Side-chain replacements in a nanobody modelled against a YlxR domain-containing protein

Target, YlxR domain-containing protein: MRRETGAQGIWSNMEPVRTCVGCRARATRSSLLRVVAKEVIPEDGVPEGRALVVDESATLPGRGAWLHPSRECFHTAVTRRAFGRALRVEGVLDTTTLENRLNGTVNP

Starting nanobody (VHH): QVQLVESGGGSVQAGGSLRLSCAASGQTSNLKTFGWFRQAPGKEREGVAALSSFFEATYYADSVKGRFTVSLDNAKNTVYLQMNSLKPEDTALYYCAAVRGSVDDPLDAEYYRYWGQGTQVTVSA

Predicted starting complex, target first:
């Protein structure tokens, strides 16, 4: 049984909410980055590990993690190993692409 | 590939100072975490000092806090370890290490992919 509360017009216009893996706060999906793990395969075709990549349009298949685009939330997620748990991947994750994306974002 | 070459080791009396250098060459643009490790004969390798350039933070083992300083010269791709007030128990082979991006424990050797060959530091009583 589903229950609705509040004004229906407001509910029909609300954006989906997700939890930031860094600070654990809920926020609108548009305010968060979707991050996925991708296998790193050099030109010789032998996998070398996995990297975090930003899914800017939130369309890439697979398990994703959501993160505020801030150095603070990224730091918290790294130190708590939150990416590995949220993405269900083992081992060291190359954070370089995500770091470069965060450096391109001016902190408010 | 990445090459790391340490220099600056040597022999010094207790209380003295040394500065170790670690020059990085090759594909270095995404190396963001650097560490200094040491291994004395018969002991396991241990983290000494590390630096995260993304977080702009340094990390030190308790045994060296206040005596050692890690720093990075981005223009030269060179990491330094300034070691002051040296003690005989600081005697070890010192290694420079690096890895792409950021890690949750910069003093844990298992996170590092690239390693130098080591430079010997000997501190006499």
């Amino acid at each position: 049984m589903r229950r609705e509360t509040g004004a229906q017009g407001i509910w029909s216009n609300m954006e989906p909410v997700r939890t930031c893996v860094g600070c654990r706060a809920r926020a609108t999906r548009s305010s968060l980055l979707r991050v996925v793990a991708k296998e790193v395969i050099p030109e010789d075709g032998v996998p070398e590990g996995r990297a975090l990549v930003v899914d800017e349009s939130a369309t890439l298949p697979g398990r994703g993690a959501w993160l505020h685009p801030s150095r603070e939330c990224f730091h918290t997620a790294v130190t708590r190993r939150a990416f590995g748990r949220a993405l269900r991947v083992e081992g060291v994750l190359d954070t370089t692409t995500l770091e470069n994306r965060l450096n391109g974002t001016v902190n408010p | 590939q990445v090459q790391l070459v340490e220099s600056g080791g040597g022999s010094v009396q207790a209380g003295g100072s040394l500065r170790l250098s670690c020059a990085a060459s090759g594909q270095t643009s995404n190396l963001k975490t650097f560490g200094w490790f040491r291994q004395a004969p018969g002991k396991e390798r241990e983290g000494v000092a590390a630096l995260s350039s993304f977080f702009e933070a340094t990390y030190y083992a308790d045994s060296v806090k206040g005596r050692f300083t890690v720093s990075l010269d981005n223009a030269k791709n060179t990491v330094y370890l300034q070691m002051n007030s040296l003690k005989p128990e600081d005697t070890a082979l010192y290694y420079c290490a690096a890895v792409r991006g950021s890690v949750d424990d910069p003093l844990d050797a298992e996170y590092y992919r690239y390693w130098g060959q080591g430079t010997q530091v000997t501190v006499s009583a």

The site lay mainly on two helical stretches of the target, R71 to T79 and T95 to N103, with loop residues R81, V92 and D94 and strand residue E48 also involved. At the start, the nanobody's CDR2 residues F54 and F55 lay against the helices, and CDR1 residue N30 rested on target T96. In CDR3, S102 and Y111 formed hydrogen bonds, while R100, D104 and R113 formed salt bridges. Residues are numbered sequentially along each chain, without an antibody scheme, and replacements always refer to the nanobody.

All structures and binding effects described here were predicted by computation, and none was measured.

1. K32R, in CDR1, made the modelled interaction much stronger. The lysine had only grazed target E99, whereas the arginine lay against it, formed a salt bridge with it and hydrogen-bonded to target N100. Its longer reach and broad guanidinium group probably let it engage both neighbours at once. This variant became the current lead.

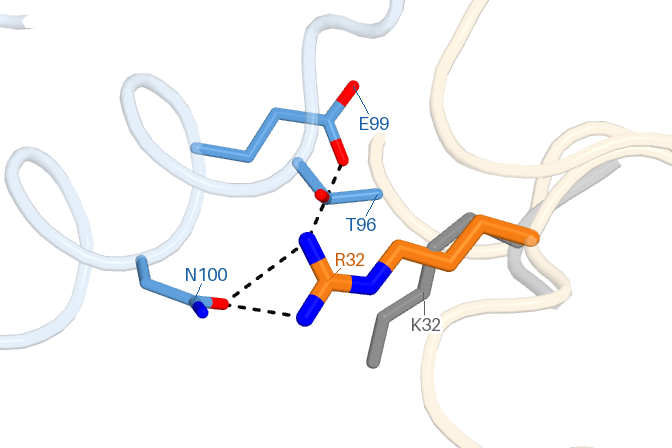
K32R beside target T96, E99 and N100, with the old side chain in gray, the new one in orange and target residues in blue. These views use one predicted model apiece and draw its polar contacts as dashes; some don't hold up in repeat predictions, and the text doesn't count them.

2. R32Y/R100T lowered predicted affinity sharply and was not kept. R32 had bonded to target E99 and N100, while R100 in CDR3 had paired with target D94 and hydrogen-bonded to T96. The variant could not be placed reliably. Removing both positive charges from this acidic region was a plausible cause, although the round could not separate them.

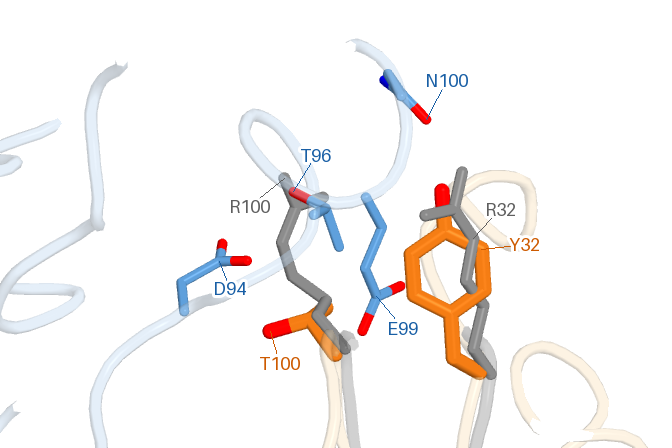
R32Y/R100T overlaid on the earlier design's pose, with target D94, T96, E99 and N100.

3. With S102M, in CDR3, the modelled interaction became far weaker, and the lead stood. The serine had made backbone hydrogen bonds with target T95 and E99, and a further hydrogen bond to E99. No dependable complex emerged with methionine, which lacks the hydroxyl and may be too long for a position so close to the helix.

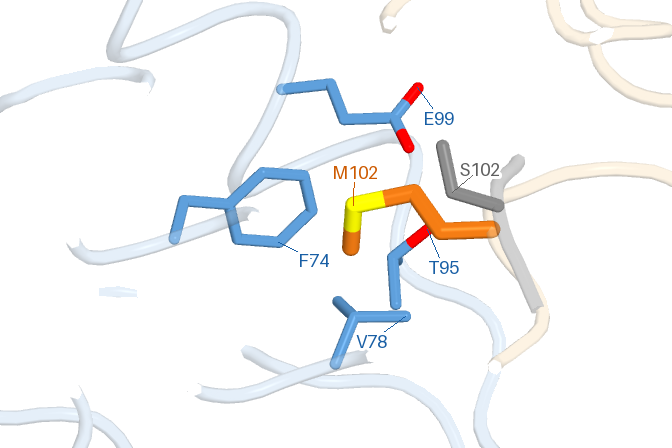
S102M superimposed on the earlier pose, with target F74, V78, T95 and E99.

4. G101L/Y111F, both in CDR3, gave much lower predicted affinity and was discarded. G101 had sat just at the edge of contact with target T95, T96 and E99, while Y111 had hydrogen-bonded to target R81 and leaned on V92. The variant's placement was uncertain. Leucine may have crowded the helix or strained the loop, but the loss of the tyrosine hydroxyl was not tested separately.

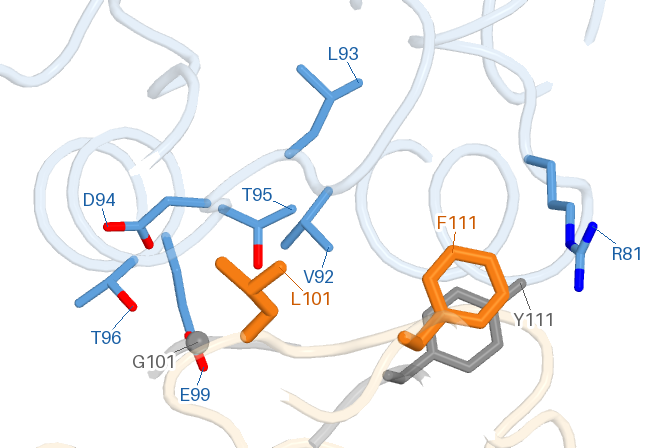
G101L/Y111F near target R81, V92, L93, D94, T95, T96 and E99.

5. D104L, in CDR3, left predicted affinity about the same and was not adopted. The aspartate had touched target V78, T79 and R81 and formed a salt bridge with R81. Leucine retained contact with T79 and R81 only. The ion pair therefore seemed dispensable, perhaps because nonpolar contact compensated for it.

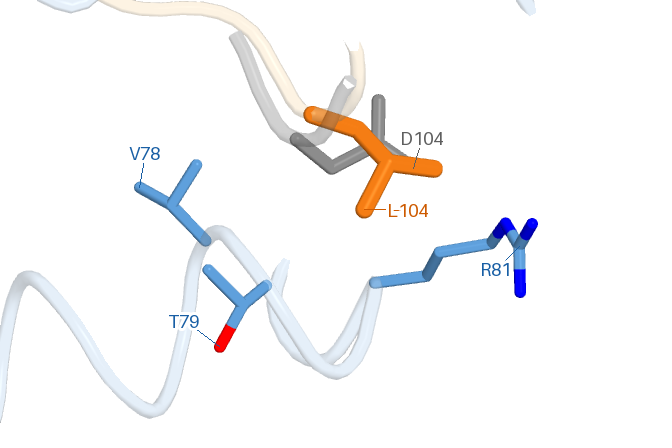
D104L alongside target V78, T79 and R81.

6. The CDR2 replacement F54L weakened the modelled interaction greatly, so F54 stayed. The phenylalanine had nestled among target R71, F74, E99 and L102, with a backbone hydrogen bond to R71. With leucine, no reliable binding arrangement was found. Hydrophobicity alone appeared insufficient, suggesting that a large, flat ring was needed between the two helical stretches.

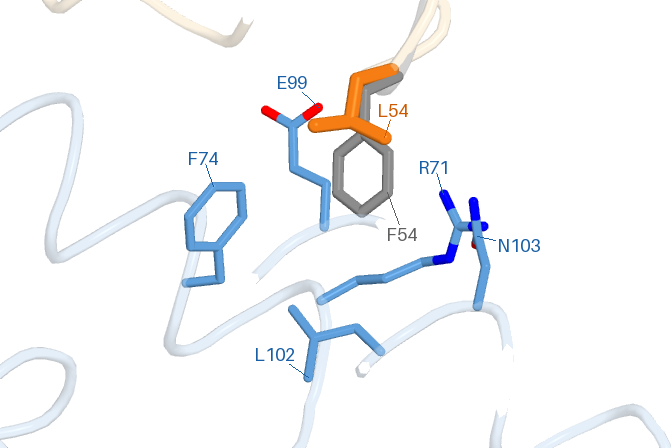
F54L laid over the earlier pose, with target R71, F74, E99, L102 and N103.

7. For N30D/F55P, predicted affinity was far lower, and neither replacement was kept. N30 had rested on target T96, and F55 had covered target F74, H75 and V78. The variant had no trustworthy pose. Proline could have distorted CDR2 beside F54, and aspartate added negative charge near an acidic surface, so either might have been responsible.

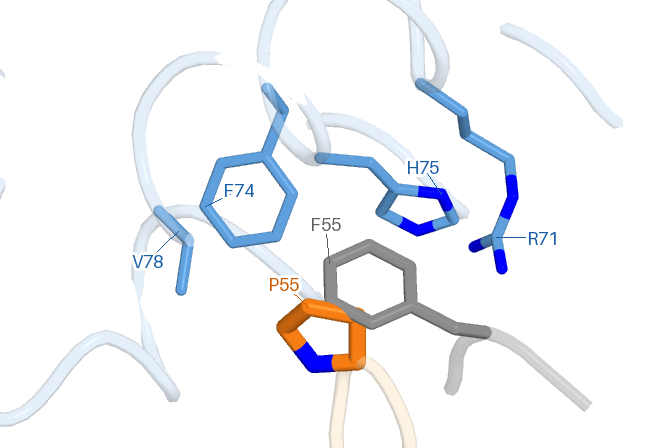
F55P facing target R71, F74, H75 and V78.

8. R32Y on its own made the modelled interaction much weaker and was dropped. The arginine had bonded to target E99 and N100, and the tyrosine variant could not be positioned with confidence. A bulky neutral ring cannot supply the salt bridge, which probably mattered. This replacement was enough to account for the result of round 2, leaving the effect of R100T unknown.

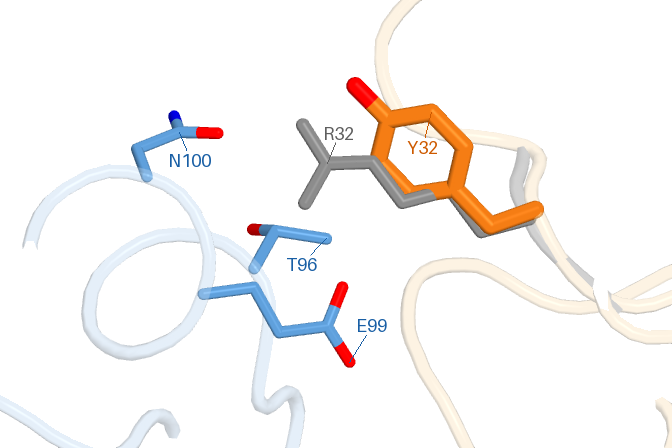
R32Y overlaid on the earlier pose, with target T96, E99 and N100.

9. Y111L raised predicted affinity. Leucine kept the tyrosine's contact with target V92 but gave up its hydrogen bond to R81. Elsewhere, nanobody R32 gained contact with target T96, and nanobody D104 lost contact with target V78. A smaller aliphatic side chain may have let the nanobody settle differently, though the contacts did not clearly explain the gain. The new lead carried K32R/Y111L.

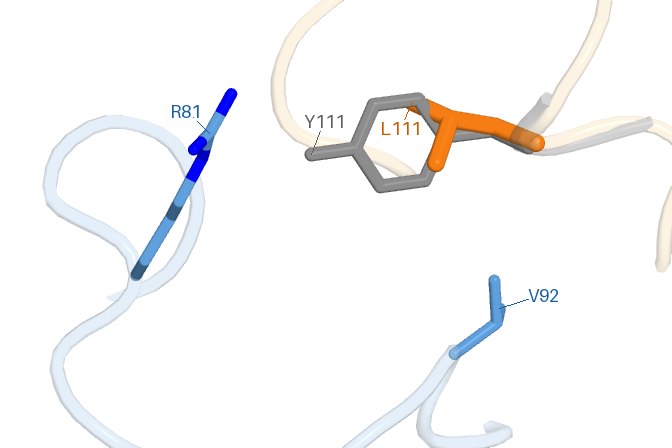
Y111L next to target R81 and V92.

10. A57I/D104P strengthened the modelled interaction. In CDR2, A57 had made no consistent contact, whereas isoleucine reached target H75. Proline at 104 lay against target V78 and R81, giving up the aspartate's salt bridge and T79 contact, and nanobody F55 lost touch with V78. Added nonpolar surface or a stiffer CDR3 could have helped, but neither replacement was isolated. Both were carried forward, making the current lead K32R/A57I/D104P/Y111L.

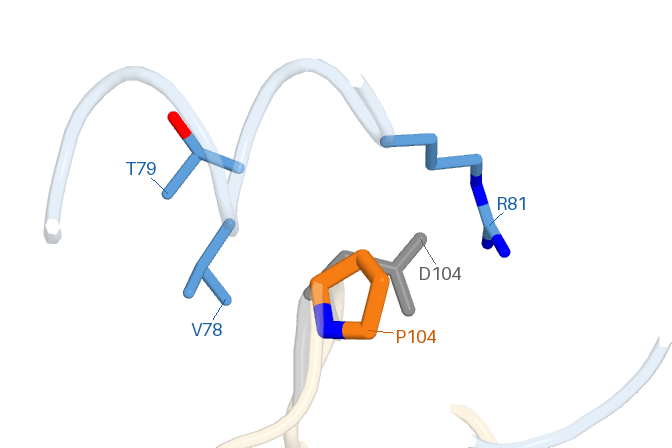
D104P beside target V78, T79 and R81.

11. Predicted affinity fell with R32H/L111E, and the lead was retained. R32 had engaged target T96, E99 and N100, but the shorter, largely neutral histidine only hydrogen-bonded to E99. Nanobody R100 also lost its contacts with target D94 and T96. L111, only marginally in contact in the current lead, gave way to a glutamate that paired with target R81, and nanobody N30 gained a hydrogen bond to target N100. These additions apparently did not offset the lost arginine interactions.

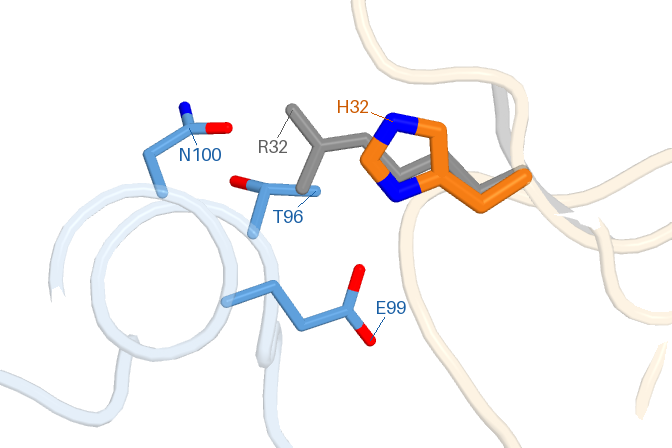
R32H near target T96, E99 and N100.

12. R113K, in CDR3, made no appreciable difference to the modelled interaction and was not retained. In the current lead the arginine only brushed target E48. Lysine formed a salt bridge there, and nanobody F55 gained contact with target R71. An ion pair at the rim may have been worth little because water competes for exposed charges.

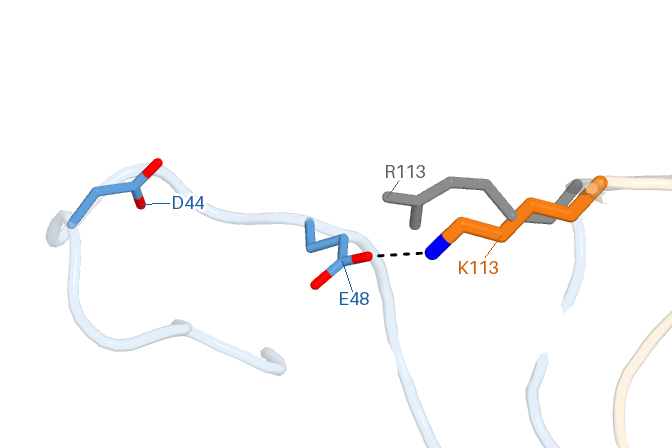
R113K with target D44 and E48.

13. N30L/V103I left predicted affinity essentially unchanged, and the lead stood. Leucine rested on target T96 as asparagine had, and isoleucine in CDR3, like valine, scarcely reached target V78 and V92. Nanobody R32 lost its close contact with T96. The extra hydrophobic bulk seemed to find nothing new to cover.

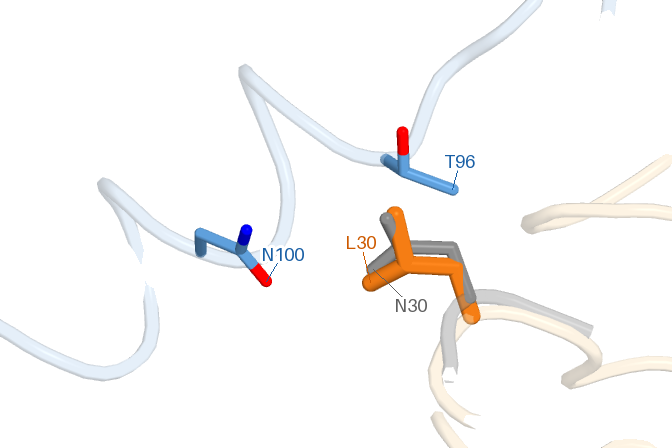
N30L beside target T96 and N100.

14. The modelled interaction weakened with P104I/L111F, which was set aside. Isoleucine kept the proline's contact with target R81 but not with V78. Phenylalanine only skimmed target V92, much as leucine had, and nanobody R32 again eased away from target T96. Loss of proline's rigidity or the return of a ring at 111 may have contributed, but their effects could not be separated.

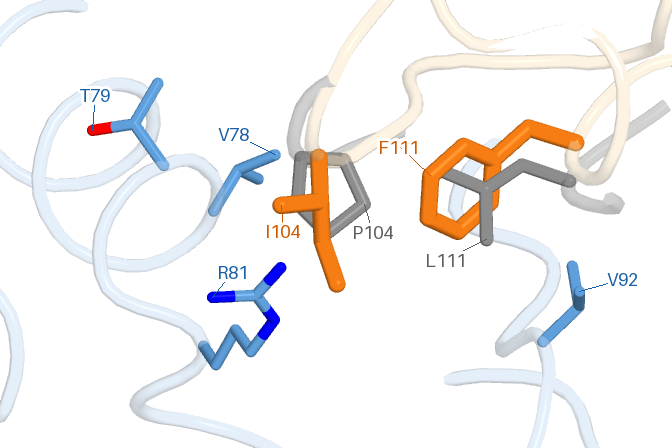
P104I/L111F with target V78, T79, R81 and V92.

15. With R113N, predicted affinity held roughly level, and R113 stayed. Asparagine traded a faint contact with target E48 for one with target P47. Nanobody Q27 also met target D44 and G45, and nanobody Y114 hydrogen-bonded to the G45 backbone. As in round 12, new contacts on this edge seemed to add little.

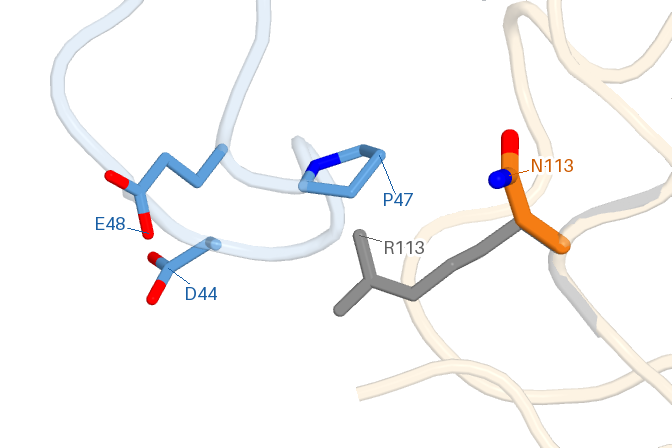
R113N near target D44, P47 and E48.

16. F54H/S102P produced a far weaker modelled interaction and was rejected. F54 had sat among target R71, F74, E99 and L102, and S102 had hydrogen-bonded to target T95 and E99. No credible placement remained. Histidine is smaller and more polar than phenylalanine, and proline has neither a hydroxyl nor a backbone NH. Either could have sufficed, since both positions had proved sensitive alone.

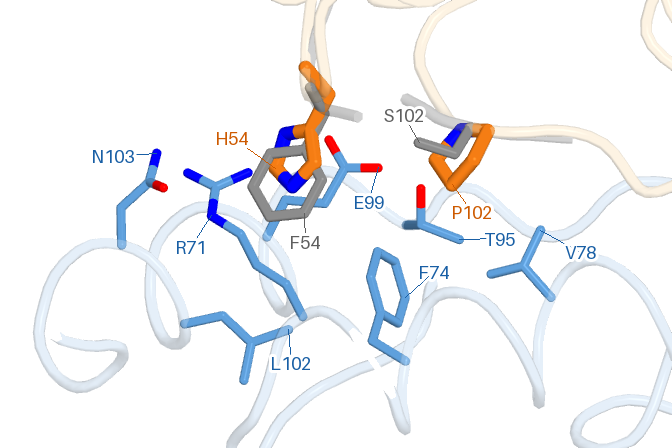
F54H/S102P superimposed on the earlier pose, with target R71, F74, V78, T95, E99, L102 and N103.

17. L111V had little effect on predicted affinity and was not taken up. Leucine had been barely within reach of target R81 and V92, and valine only grazed V92, while nanobody Q1 picked up contact with target D44. Either aliphatic residue seemed adequate at this loosely engaged position.

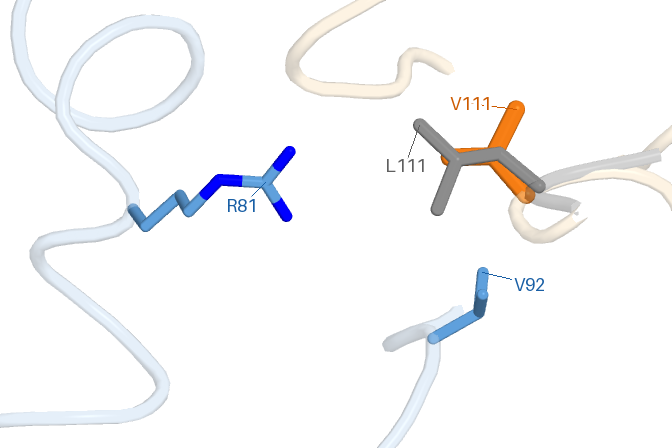
L111V alongside target R81 and V92.

18. After F55L the modelled interaction was about as strong as before, and the lead was unchanged. Leucine lay against target F74 and H75 just as phenylalanine had, and nanobody S102 gained contact with F74. Unlike its neighbour at 54, this position apparently needed nonpolar bulk without requiring a ring.

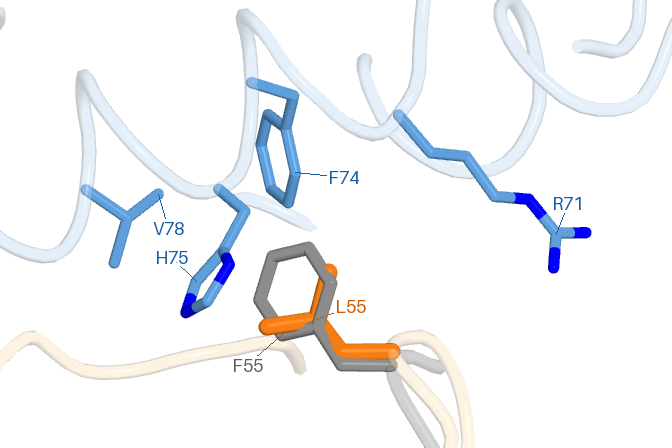
F55L facing target R71, F74, H75 and V78.

19. S102N/P104K reduced predicted affinity steeply and was not kept. The serine had hydrogen-bonded to target T95 and E99, and the proline had rested on target V78 and R81. The variant could not be modelled reliably in the site. Asparagine may have been too large despite its polarity, and lysine may have been repelled by R81, but neither was tested alone.

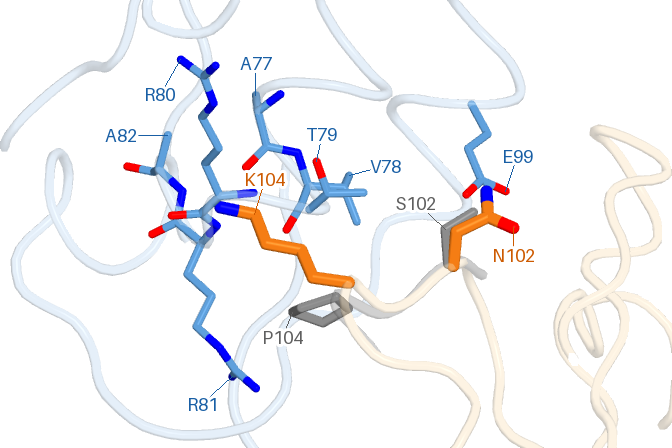
S102N/P104K laid over the earlier pose, with target A77, V78, T79, R80, R81, A82 and E99.

The best design overall was the lead from round 10, K32R/A57I/D104P/Y111L. Its predicted affinity was much higher than that of the starting nanobody, and its interface was modelled with confidence.

Final nanobody: QVQLVESGGGSVQAGGSLRLSCAASGQTSNLRTFGWFRQAPGKEREGVAALSSFFEITYYADSVKGRFTVSLDNAKNTVYLQMNSLKPEDTALYYCAAVRGSVPDPLDAELYRYWGQGTQVTVSA

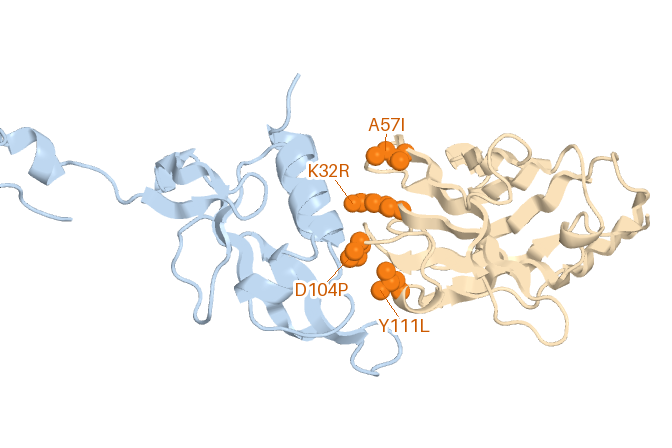
The whole final complex, with the target in pale blue, the nanobody in pale orange and side chains that differ from the start as orange spheres.

Against this target, the predictions favored an interface built on nanobody positions 32, 54 and 102. They favored arginine at 32 to engage target T96, E99 and N100, phenylalanine at 54 among target R71, F74, E99 and L102, and a small hydrogen-bonding serine at 102 against target T95 and E99. R100 added a salt bridge to target D94, although its contribution was never isolated.

Around that core, the predictions favored nonpolar side chains: phenylalanine or leucine at 55 over target F74 and H75, leucine or valine at 111 near target V92, and, as a pair, isoleucine at 57 on target H75 with proline at 104 on target V78 and R81. Extra contacts around target D44 to E48 brought no clear predicted benefit, and a salt bridge to target R81 was unnecessary. The clearest changes to avoid were tyrosine at 32, leucine at 54 and methionine at 102. Leucine at 101 and proline at 55 also warranted caution, though each was seen only alongside another replacement.